A nanobody against a helix-turn-helix domain protein, edit by edit

The target is a helix-turn-helix domain protein from Oscillospiraceae, and the sequence shown may be one domain of it.

Target sequence: MKEVKSNVITGKEFKEIREYKGLSLRDVAKFCDVSPQLIGQIEQGKKYFTENNYQQIIDAMNLATVAKASGELEKHKGIKLTTNK

Starting nanobody, numbered sequentially along the chain: QVQLQESGGGLVQAGGSLRLSCAASGTIISLNASGWYRQAPGKEREFVATIVGNSATLYADSVKGRFTISRDNAKNTVYLQMNSLKPEDTAVYYCAVIDLNVKAKAYWGQGTQVTVSS

Predicted structure:
């Protein structure tokens, strides 16, 4: 199992981690400005992670993981991330 | 074995500040997610704040702008700075650590009481 803390992971690796955690594309998209459709395209290799979206999408998967673990996933709809700078 | 110990709770007047601490052992918090939840009498436990990765944070709307979560990796400790406290912030505050490497297993502290008087 790959950790979501390494350098840049591929879209295929992202999909494997997301599905292992039991998270949908919509679950992840709740925590970033990127649509579930674009995340799906990155996972399929039709689009790629960019400097602008990579960290946002990775942080969103980690936040969705926390929300699922805490029973908060169903309560968060359209919440935008608060970044530190 | 993971253990979480909260501290810093107490009685404070409205408008005041408190800083909660959660010292962790048996896990490395910089490799996981850390957060705070609270439960007032007769209410369900609610999310307050979490910190993940390098600096990504998430706050409940009710505390945004007033509370700040932070982490000291050297001390393996997560903090919640609570400013502009209101009586409705009165609750038992729980520290949580979420292991991001598996299906999001969560570990909980025993809680610390925060009471805000008007």
């Amino acid at each position: 199992m790959k950790e979501v803390k390494s350098n840049v992971i591929t879209g295929k690796e992202f999909k494997e981690i997301r599905e292992y955690k039991g998270l949908s594309l919509r679950d992840v998209a709740k925590f970033c400005d990127v649509s579930p459709q674009l995340i799906g395209q990155i996972e399929q290799g039709k689009k790629y992670f960019t400097e602008n979206n990579y960290q946002q999408i990775i942080d969103a998967m980690n936040l969705a993981t926390v929300a699922k673990a805490s029973g908060e996933l169903e309560k968060h709809k359209g919440i935008k991330l608060t970044t530190n700078k | 074995q993971v253990q979480l110990q909260e501290s810093g709770g107490g009685l404070v007047q409205a408008g005041g500040s408190l800083r909660l601490s959660c010292a962790a052992s048996g896990t490395i918090i910089s490799l996981n997610a850390s957060g705070w939840y609270r439960q007032a009498p007769g209410k369900e436990r609610e999310f307050v704040a979490t910190i993940v990765g390098n600096s990504a944070t998430l706050y409940a709307d009710s505390v945004k702008g007033r509370f700040t979560i932070s982490r000291d990796n050297a001390k393996n400790t997560v903090y919640l700075q609570m400013n502009s406290l209101k009586p409705e912030d009165t609750a038992v505050y729980y520290c949580a650590v979420i292991d991001l490497n598996v299906k999001a297993k969560a570990y909980w502290g025993q809680g610390t009481q925060v009471t805000v008087s008007s």

All structures and binding outcomes described here are computed predictions; none has been measured.

Round 1 makes the edit L58I in the binder's second binding loop, CDR2. It is predicted to impair binding, so the starting design remains the current lead. Leucine and isoleucine are equally greasy and equal in size, differing only in where the side chain branches. Neither version gives a modelled interface firm enough to read, so the contacts cannot say why the change matters.

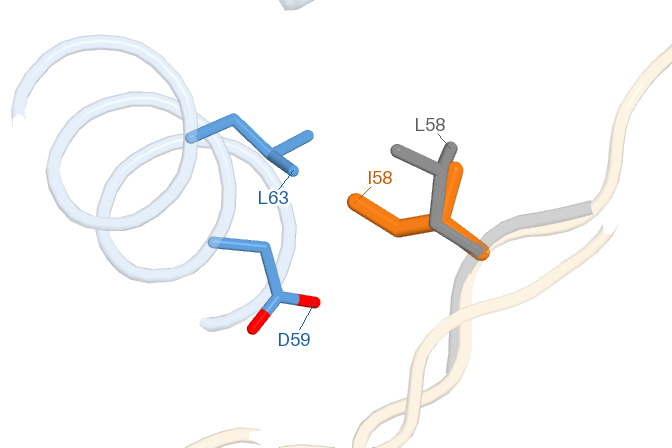
L58I, with the old side chain in gray, the new one in orange and the target's D59 and L63 in blue; the old binder is laid onto the new pose. In every panel, a dashed line is a polar contact in that particular model; the text goes by what most predictions agree on, which may be fewer bonds.

Round 2 makes the edit V102F in CDR3, the third binding loop. By the computed score it is level with the current lead, and it is not carried forward. Phenylalanine keeps the nonpolar character of valine while adding bulk and an aromatic ring. Without a dependable pose before or after, there is no way to tell whether the ring meets the target.

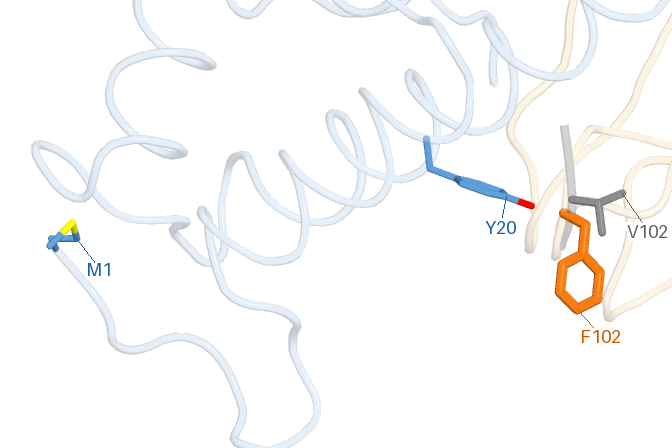
V102F, drawn with the target's M1 and Y20.

Round 3 turns to CDR1, the first binding loop, with L31Y. Predicted affinity is essentially unchanged, and the lead stays as it was. The edit exchanges a purely greasy side chain for an aromatic one that carries a hydroxyl group. Such a swap could matter at a buried contact, but the models place neither residue reliably against the target.

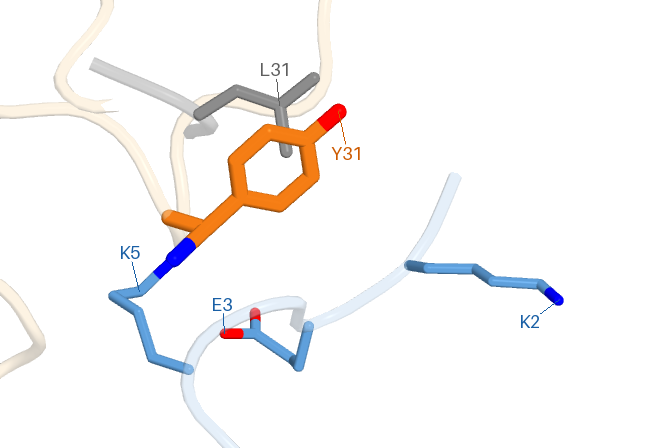
L31Y, drawn with the target's K2, E3 and K5.

Round 4 makes the edit L100S in CDR3. Predicted affinity is lower, and L100 is kept. Serine is smaller than leucine and polar, so a loss of greasy surface is a possible reason. That remains an inference from the side chains alone, because neither model shows a trustworthy interface.

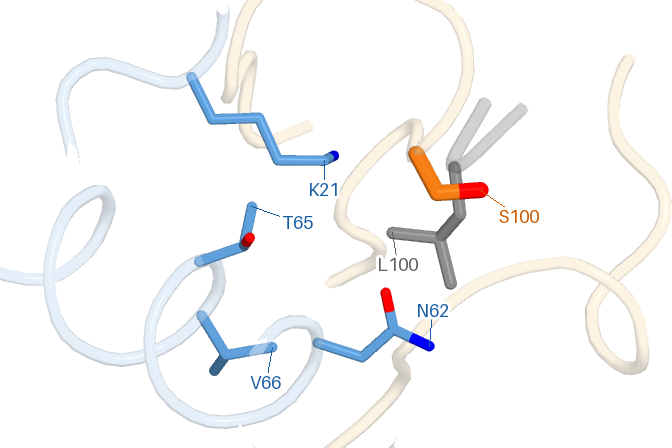
L100S, drawn with the target's K21, N62, T65 and V66.

Round 5 combines L31I + Y59W, one edit in CDR1 and one in CDR2. The pair is predicted to leave binding about where it was, and neither edit is adopted. L31I is a conservative swap between greasy side chains, while Y59W replaces one aromatic residue with a larger one. The two were tried together and no clear pose is available, so opposing effects could be hidden in the result.

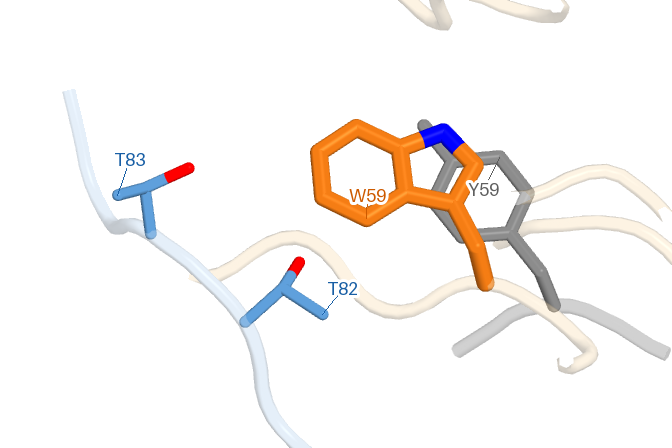
Y59W, drawn with the target's T82 and T83.

Round 6 makes the edit A56M in CDR2. It is neither superior nor inferior by the computed score, and A56 stays. Methionine is much longer than alanine, flexible and nonpolar, so it could in principle reach more of a greasy surface. The models do not settle on an interface that would show whether it does.

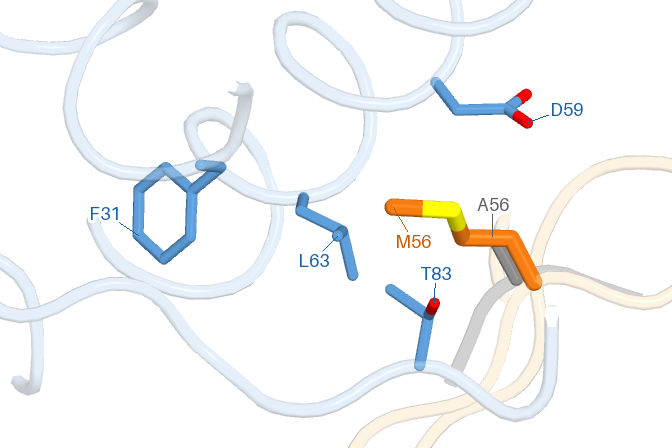
A56M, drawn with the target's F31, D59, L63 and T83.

Round 7 combines L31E in CDR1 with L58M in CDR2. Predicted binding barely differs from that of the current lead, which is retained. L31E brings in a negative charge, whereas L58M keeps a nonpolar side chain of similar size. With no readable interface on either side of the comparison, the separate contributions cannot be told apart.

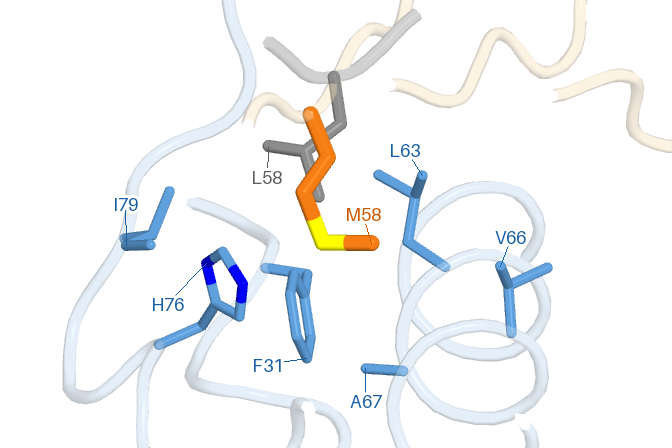
L58M, drawn with the target's F31, L63, V66, A67, H76 and I79.

Round 8 combines N54Y + S55G, neighbors in CDR2. The pair is predicted to improve binding and becomes the current lead. The starting design had no reliable pose, but now an interface can be read. The binder's Y54 lies against the target's Y54, Q55, I58 and D59, and its backbone hydrogen-bonds to D59. The backbone of G55 also bonds to D59. A likely reason is that tyrosine offers a broad aromatic surface that asparagine lacks, though the share owed to each edit is unknown.

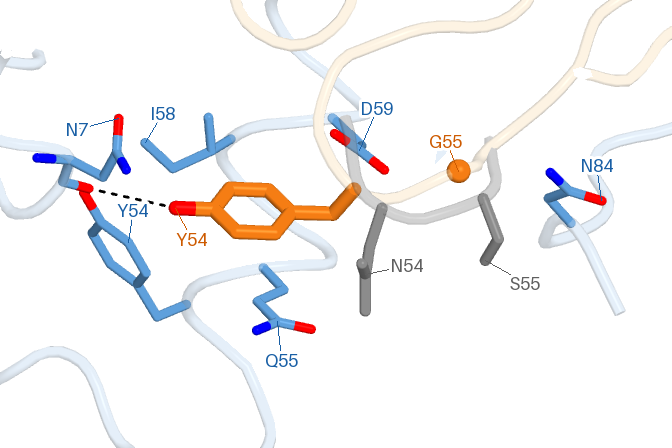
N54Y and S55G, drawn with the target's N7, Y54, Q55, I58, D59 and N84; the old binder is laid onto the new pose.

Round 9 combines Y54N + G55Q, which restores the original asparagine at 54 and puts a new residue at 55. Predicted affinity is far lower, and the lead keeps Y54 and G55. The lead's aromatic contact with the target's Y54, Q55, I58 and D59 can no longer be modelled with confidence, nor can the backbone bonds to D59. Asparagine's small polar side chain probably cannot replace tyrosine's surface, but glutamine at 55 may be just as much to blame.

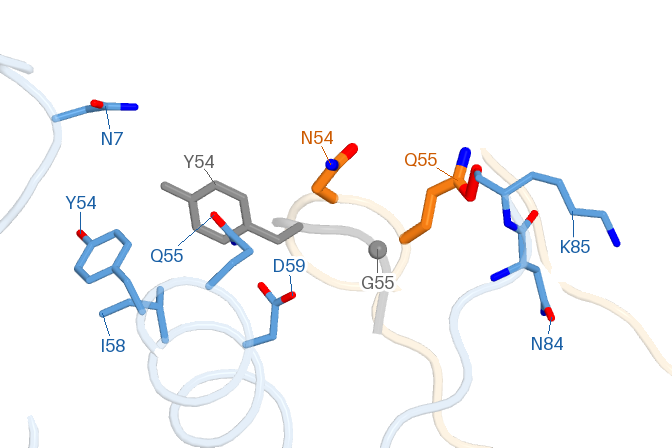
Y54N and G55Q, drawn with the target's N7, Y54, Q55, I58, D59, N84 and K85.

Round 10 makes the edit A33K in CDR1. It is predicted to impair binding severely, and A33 is retained. In the lead, this alanine makes only a slight contact with the target's V66. Lysine is long and positively charged, so it is probably a poor neighbor for a greasy valine in a spot occupied by a very small side chain. The variant's own pose is too uncertain to show where the lysine goes.

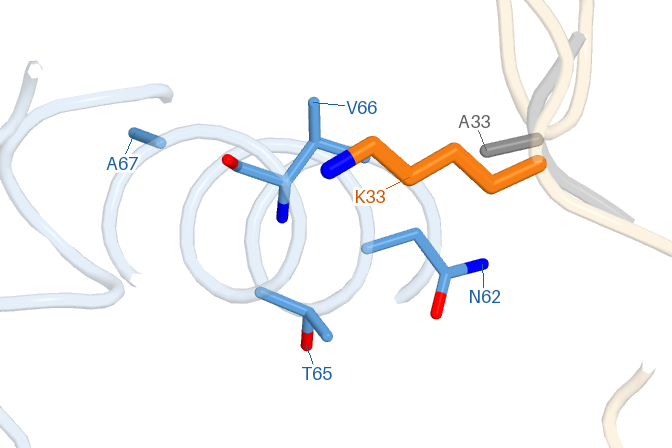
A33K, drawn with the target's N62, T65, V66 and A67; the variant is laid onto the earlier design's pose.

Round 11 makes the edit A104V in CDR3. It is superior by the computed score, and V104 joins Y54 and G55 in the current lead. Alanine grazes the target's T65; valine touches T65 and also K21, lightly in both cases. The modest extra nonpolar bulk may fill space a little better, although contacts this light explain the gain only in part.

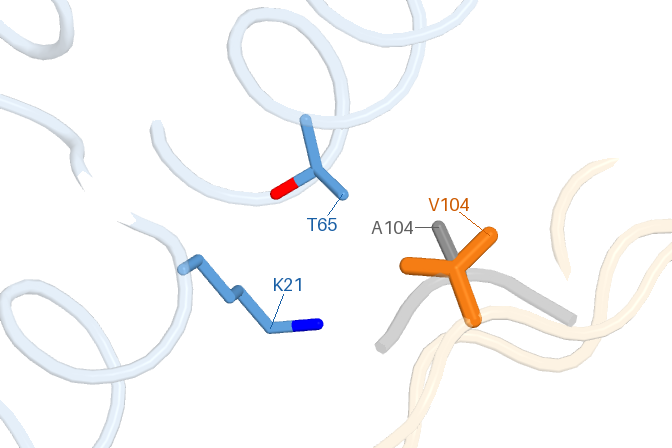
A104V, drawn with the target's K21 and T65.

Round 12 combines T50I + L58V, both in CDR2. Predicted binding is much weaker, and both original residues stay. In the lead, T50 sits against the target's V66, while L58 lies against F31 and H76. Neither contact survives in a dependable model. Both replacements are nonpolar, so greasiness alone does not seem to be enough here; valine is also smaller than leucine and may leave a gap. The pairing prevents assigning the loss to one edit.

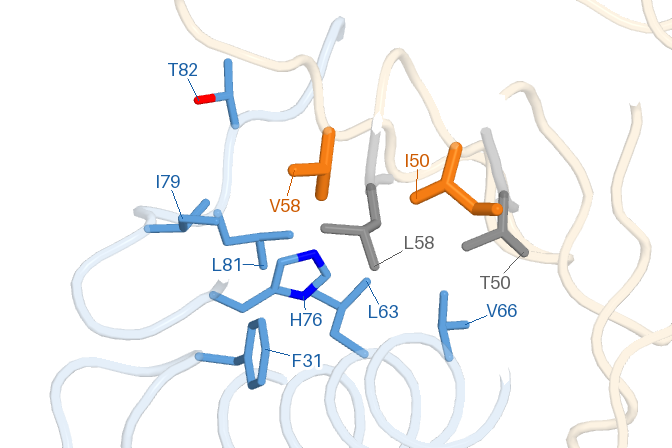
T50I and L58V, drawn with the target's F31, L63, V66, H76, I79, L81 and T82.

Round 13 combines G55S in CDR2 with N101S in CDR3. The pair is inferior by the computed score, and the lead is unchanged. Two backbone hydrogen bonds disappear, one from G55 to the target's D59 and one from N101 to K21, and neither serine makes a lasting contact. The binder's Y54 also loses its hold on Q55 and I58 and its backbone bond to D59. Glycine's lack of a side chain may be what lets the loop sit close, but the two edits are not separated.

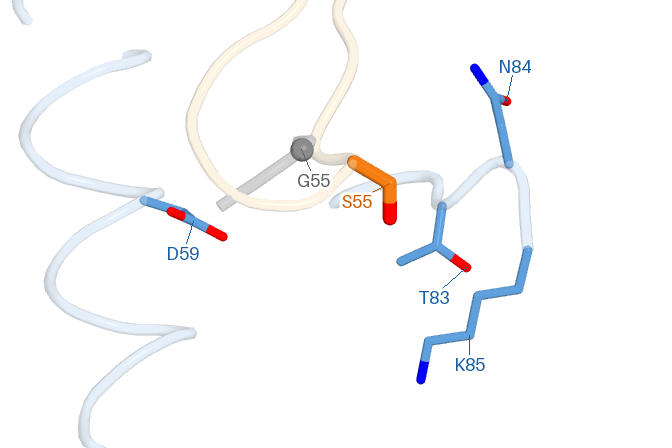
G55S, drawn with the target's D59, T83, N84 and K85.

Round 14 makes the edit N101Y in CDR3. Predicted affinity is lower, and N101 remains. The asparagine's backbone bonds to the target's K21, whereas the tyrosine only brushes I17 and K21. Its larger aromatic side chain therefore does not appear to make up for the lost bond, and its bulk may be what disturbs the loop.

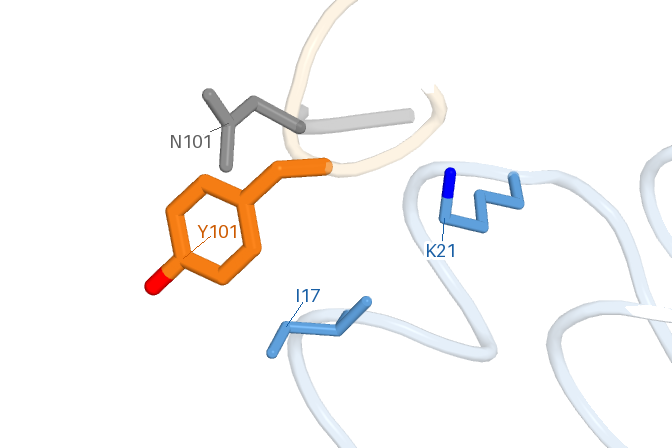
N101Y, drawn with the target's I17 and K21.

Round 15 makes the edit G55P in CDR2. It is predicted to impair binding by a wide margin, and G55 is kept. The lead relies on the backbone here for a hydrogen bond to the target's D59, and the variant has no reliable pose in which to find it. Glycine is the most flexible residue and proline the most constrained, so the loop probably cannot keep the shape this contact needs.

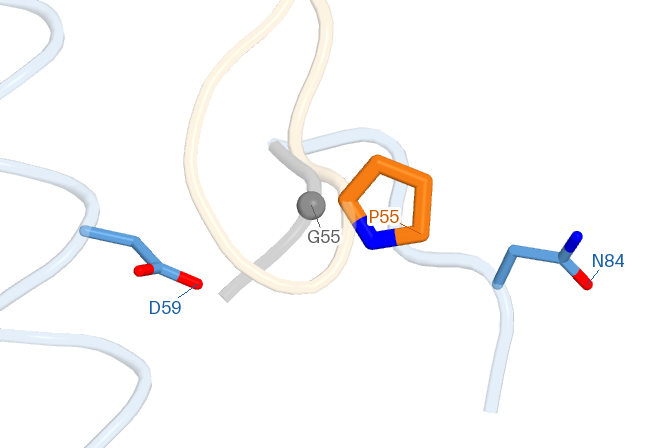
G55P, drawn with the target's D59 and N84.

Round 16 makes the edit L58I in CDR2, this time on the improved lead. Predicted affinity falls sharply, and L58 stays. The leucine rests against the target's F31 and H76, an arrangement the isoleucine model does not reproduce with any certainty. Since the two side chains match in size and greasiness, the difference in branching is the likeliest cause, which suggests a spot that is particular about shape.

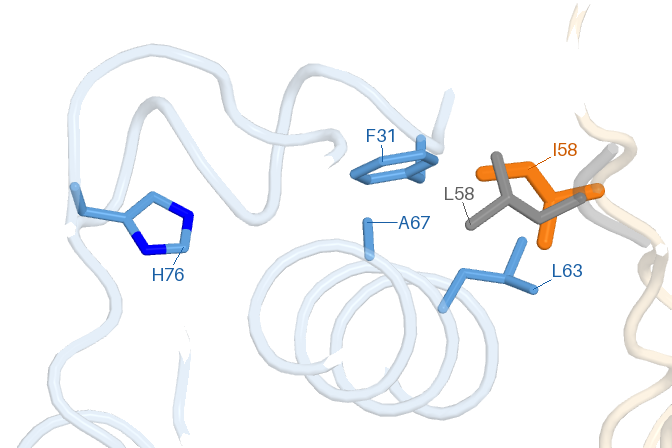
L58I on the improved lead, drawn with the target's F31, L63, A67 and H76.

Round 17 combines Y54R in CDR2 with V104A in CDR3. The pair is far inferior by the computed score, and Y54 and V104 both remain. The tyrosine's contacts with the target's Q55, I58 and D59 are no longer modelled reliably, and neither are valine's light touches on K21 and T65. Arginine's positive charge might have suited the acidic D59, but it lacks an aromatic ring. V104A on its own merely undoes round 11, whose gain was smaller than this loss, so Y54R probably contributes to the damage.

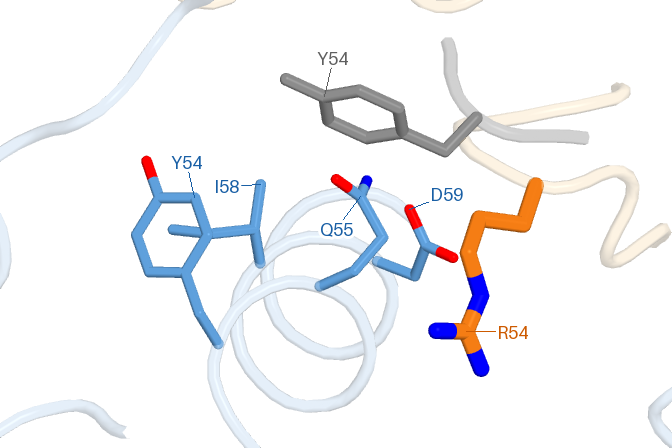
Y54R, drawn with the target's Y54, Q55, I58 and D59.

Round 18 makes the edit A106F in CDR3. It is predicted to improve binding by a large margin, and F106 enters the lead. The alanine makes no lasting contact with the target, while the phenylalanine lies against A69. A plausible reason is that the large aromatic side chain reaches and covers a nonpolar patch that alanine is too small to use.

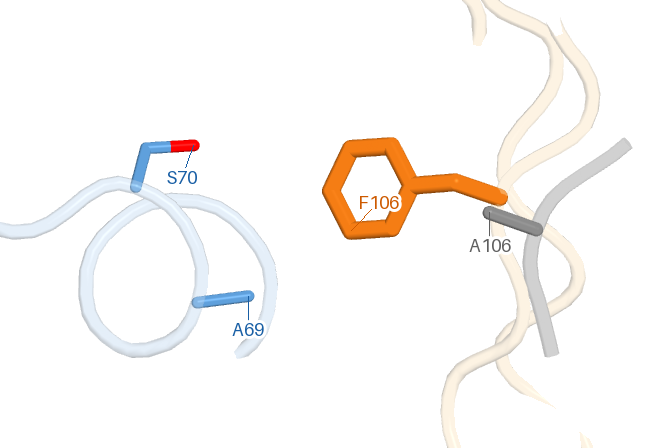
A106F, drawn with the target's A69 and S70.

The best design overall is therefore the one from round 18, which carries N54Y, S55G, A104V and A106F. It is predicted to bind far better than the starting nanobody, with a confidently modelled interface.

Final nanobody: QVQLQESGGGLVQAGGSLRLSCAASGTIISLNASGWYRQAPGKEREFVATIVGYGATLYADSVKGRFTISRDNAKNTVYLQMNSLKPEDTAVYYCAVIDLNVKVKFYWGQGTQVTVSS

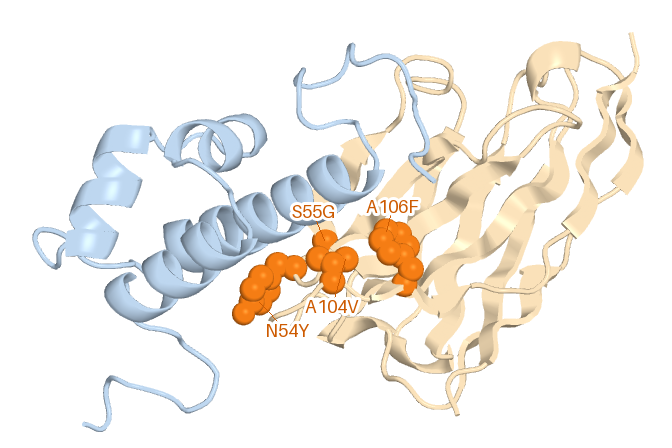
The whole final complex, with the target in pale blue, the binder in pale orange and the side chains that differ from the start as orange spheres.

What this target wants, as far as the predictions go, is a CDR2 that fits closely around D59 and a largely nonpolar CDR3. At 54 they favor tyrosine, which lies against the target's Y54, Q55, I58 and D59; asparagine and arginine both fared much worse, though each was tried alongside a second edit. At 55 they favor glycine, whose backbone bonds to D59. Proline failed there on its own, while serine and glutamine failed only in pairs. A56 adds another backbone bond to D59 and, with V52, contact with L63.

Position 58 favors leucine, set against F31. Isoleucine lost both times it was tried alone, and valine lost alongside T50I. Methionine was tested only before there was a readable interface, so it remains an open question. The target's V66 is met by T50, I98 and L100, and the small A33 is better not replaced with lysine.

In CDR3, L100 lies against N62, T65 and V66, and serine was worse there. The backbones of L100 and V102 bond to K21, and V102 also meets Y20. Asparagine is preferred to tyrosine at 101, although its own bond to K21 is absent from the final model. Valine is preferred to alanine at 104 for reasons the light contacts only partly show. Phenylalanine at 106, against A69, brings the largest gain of any edit tested alone. In the framework, Y37 hydrogen-bonds to S70, and F47 sits against S70 and E72.

The predictions therefore favor aromatic side chains at 54 and 106, leucine at 58 and 100, and glycine at 55. They advise against a rigid residue at 55, a charge at 33, and treating greasy residues as interchangeable at 58.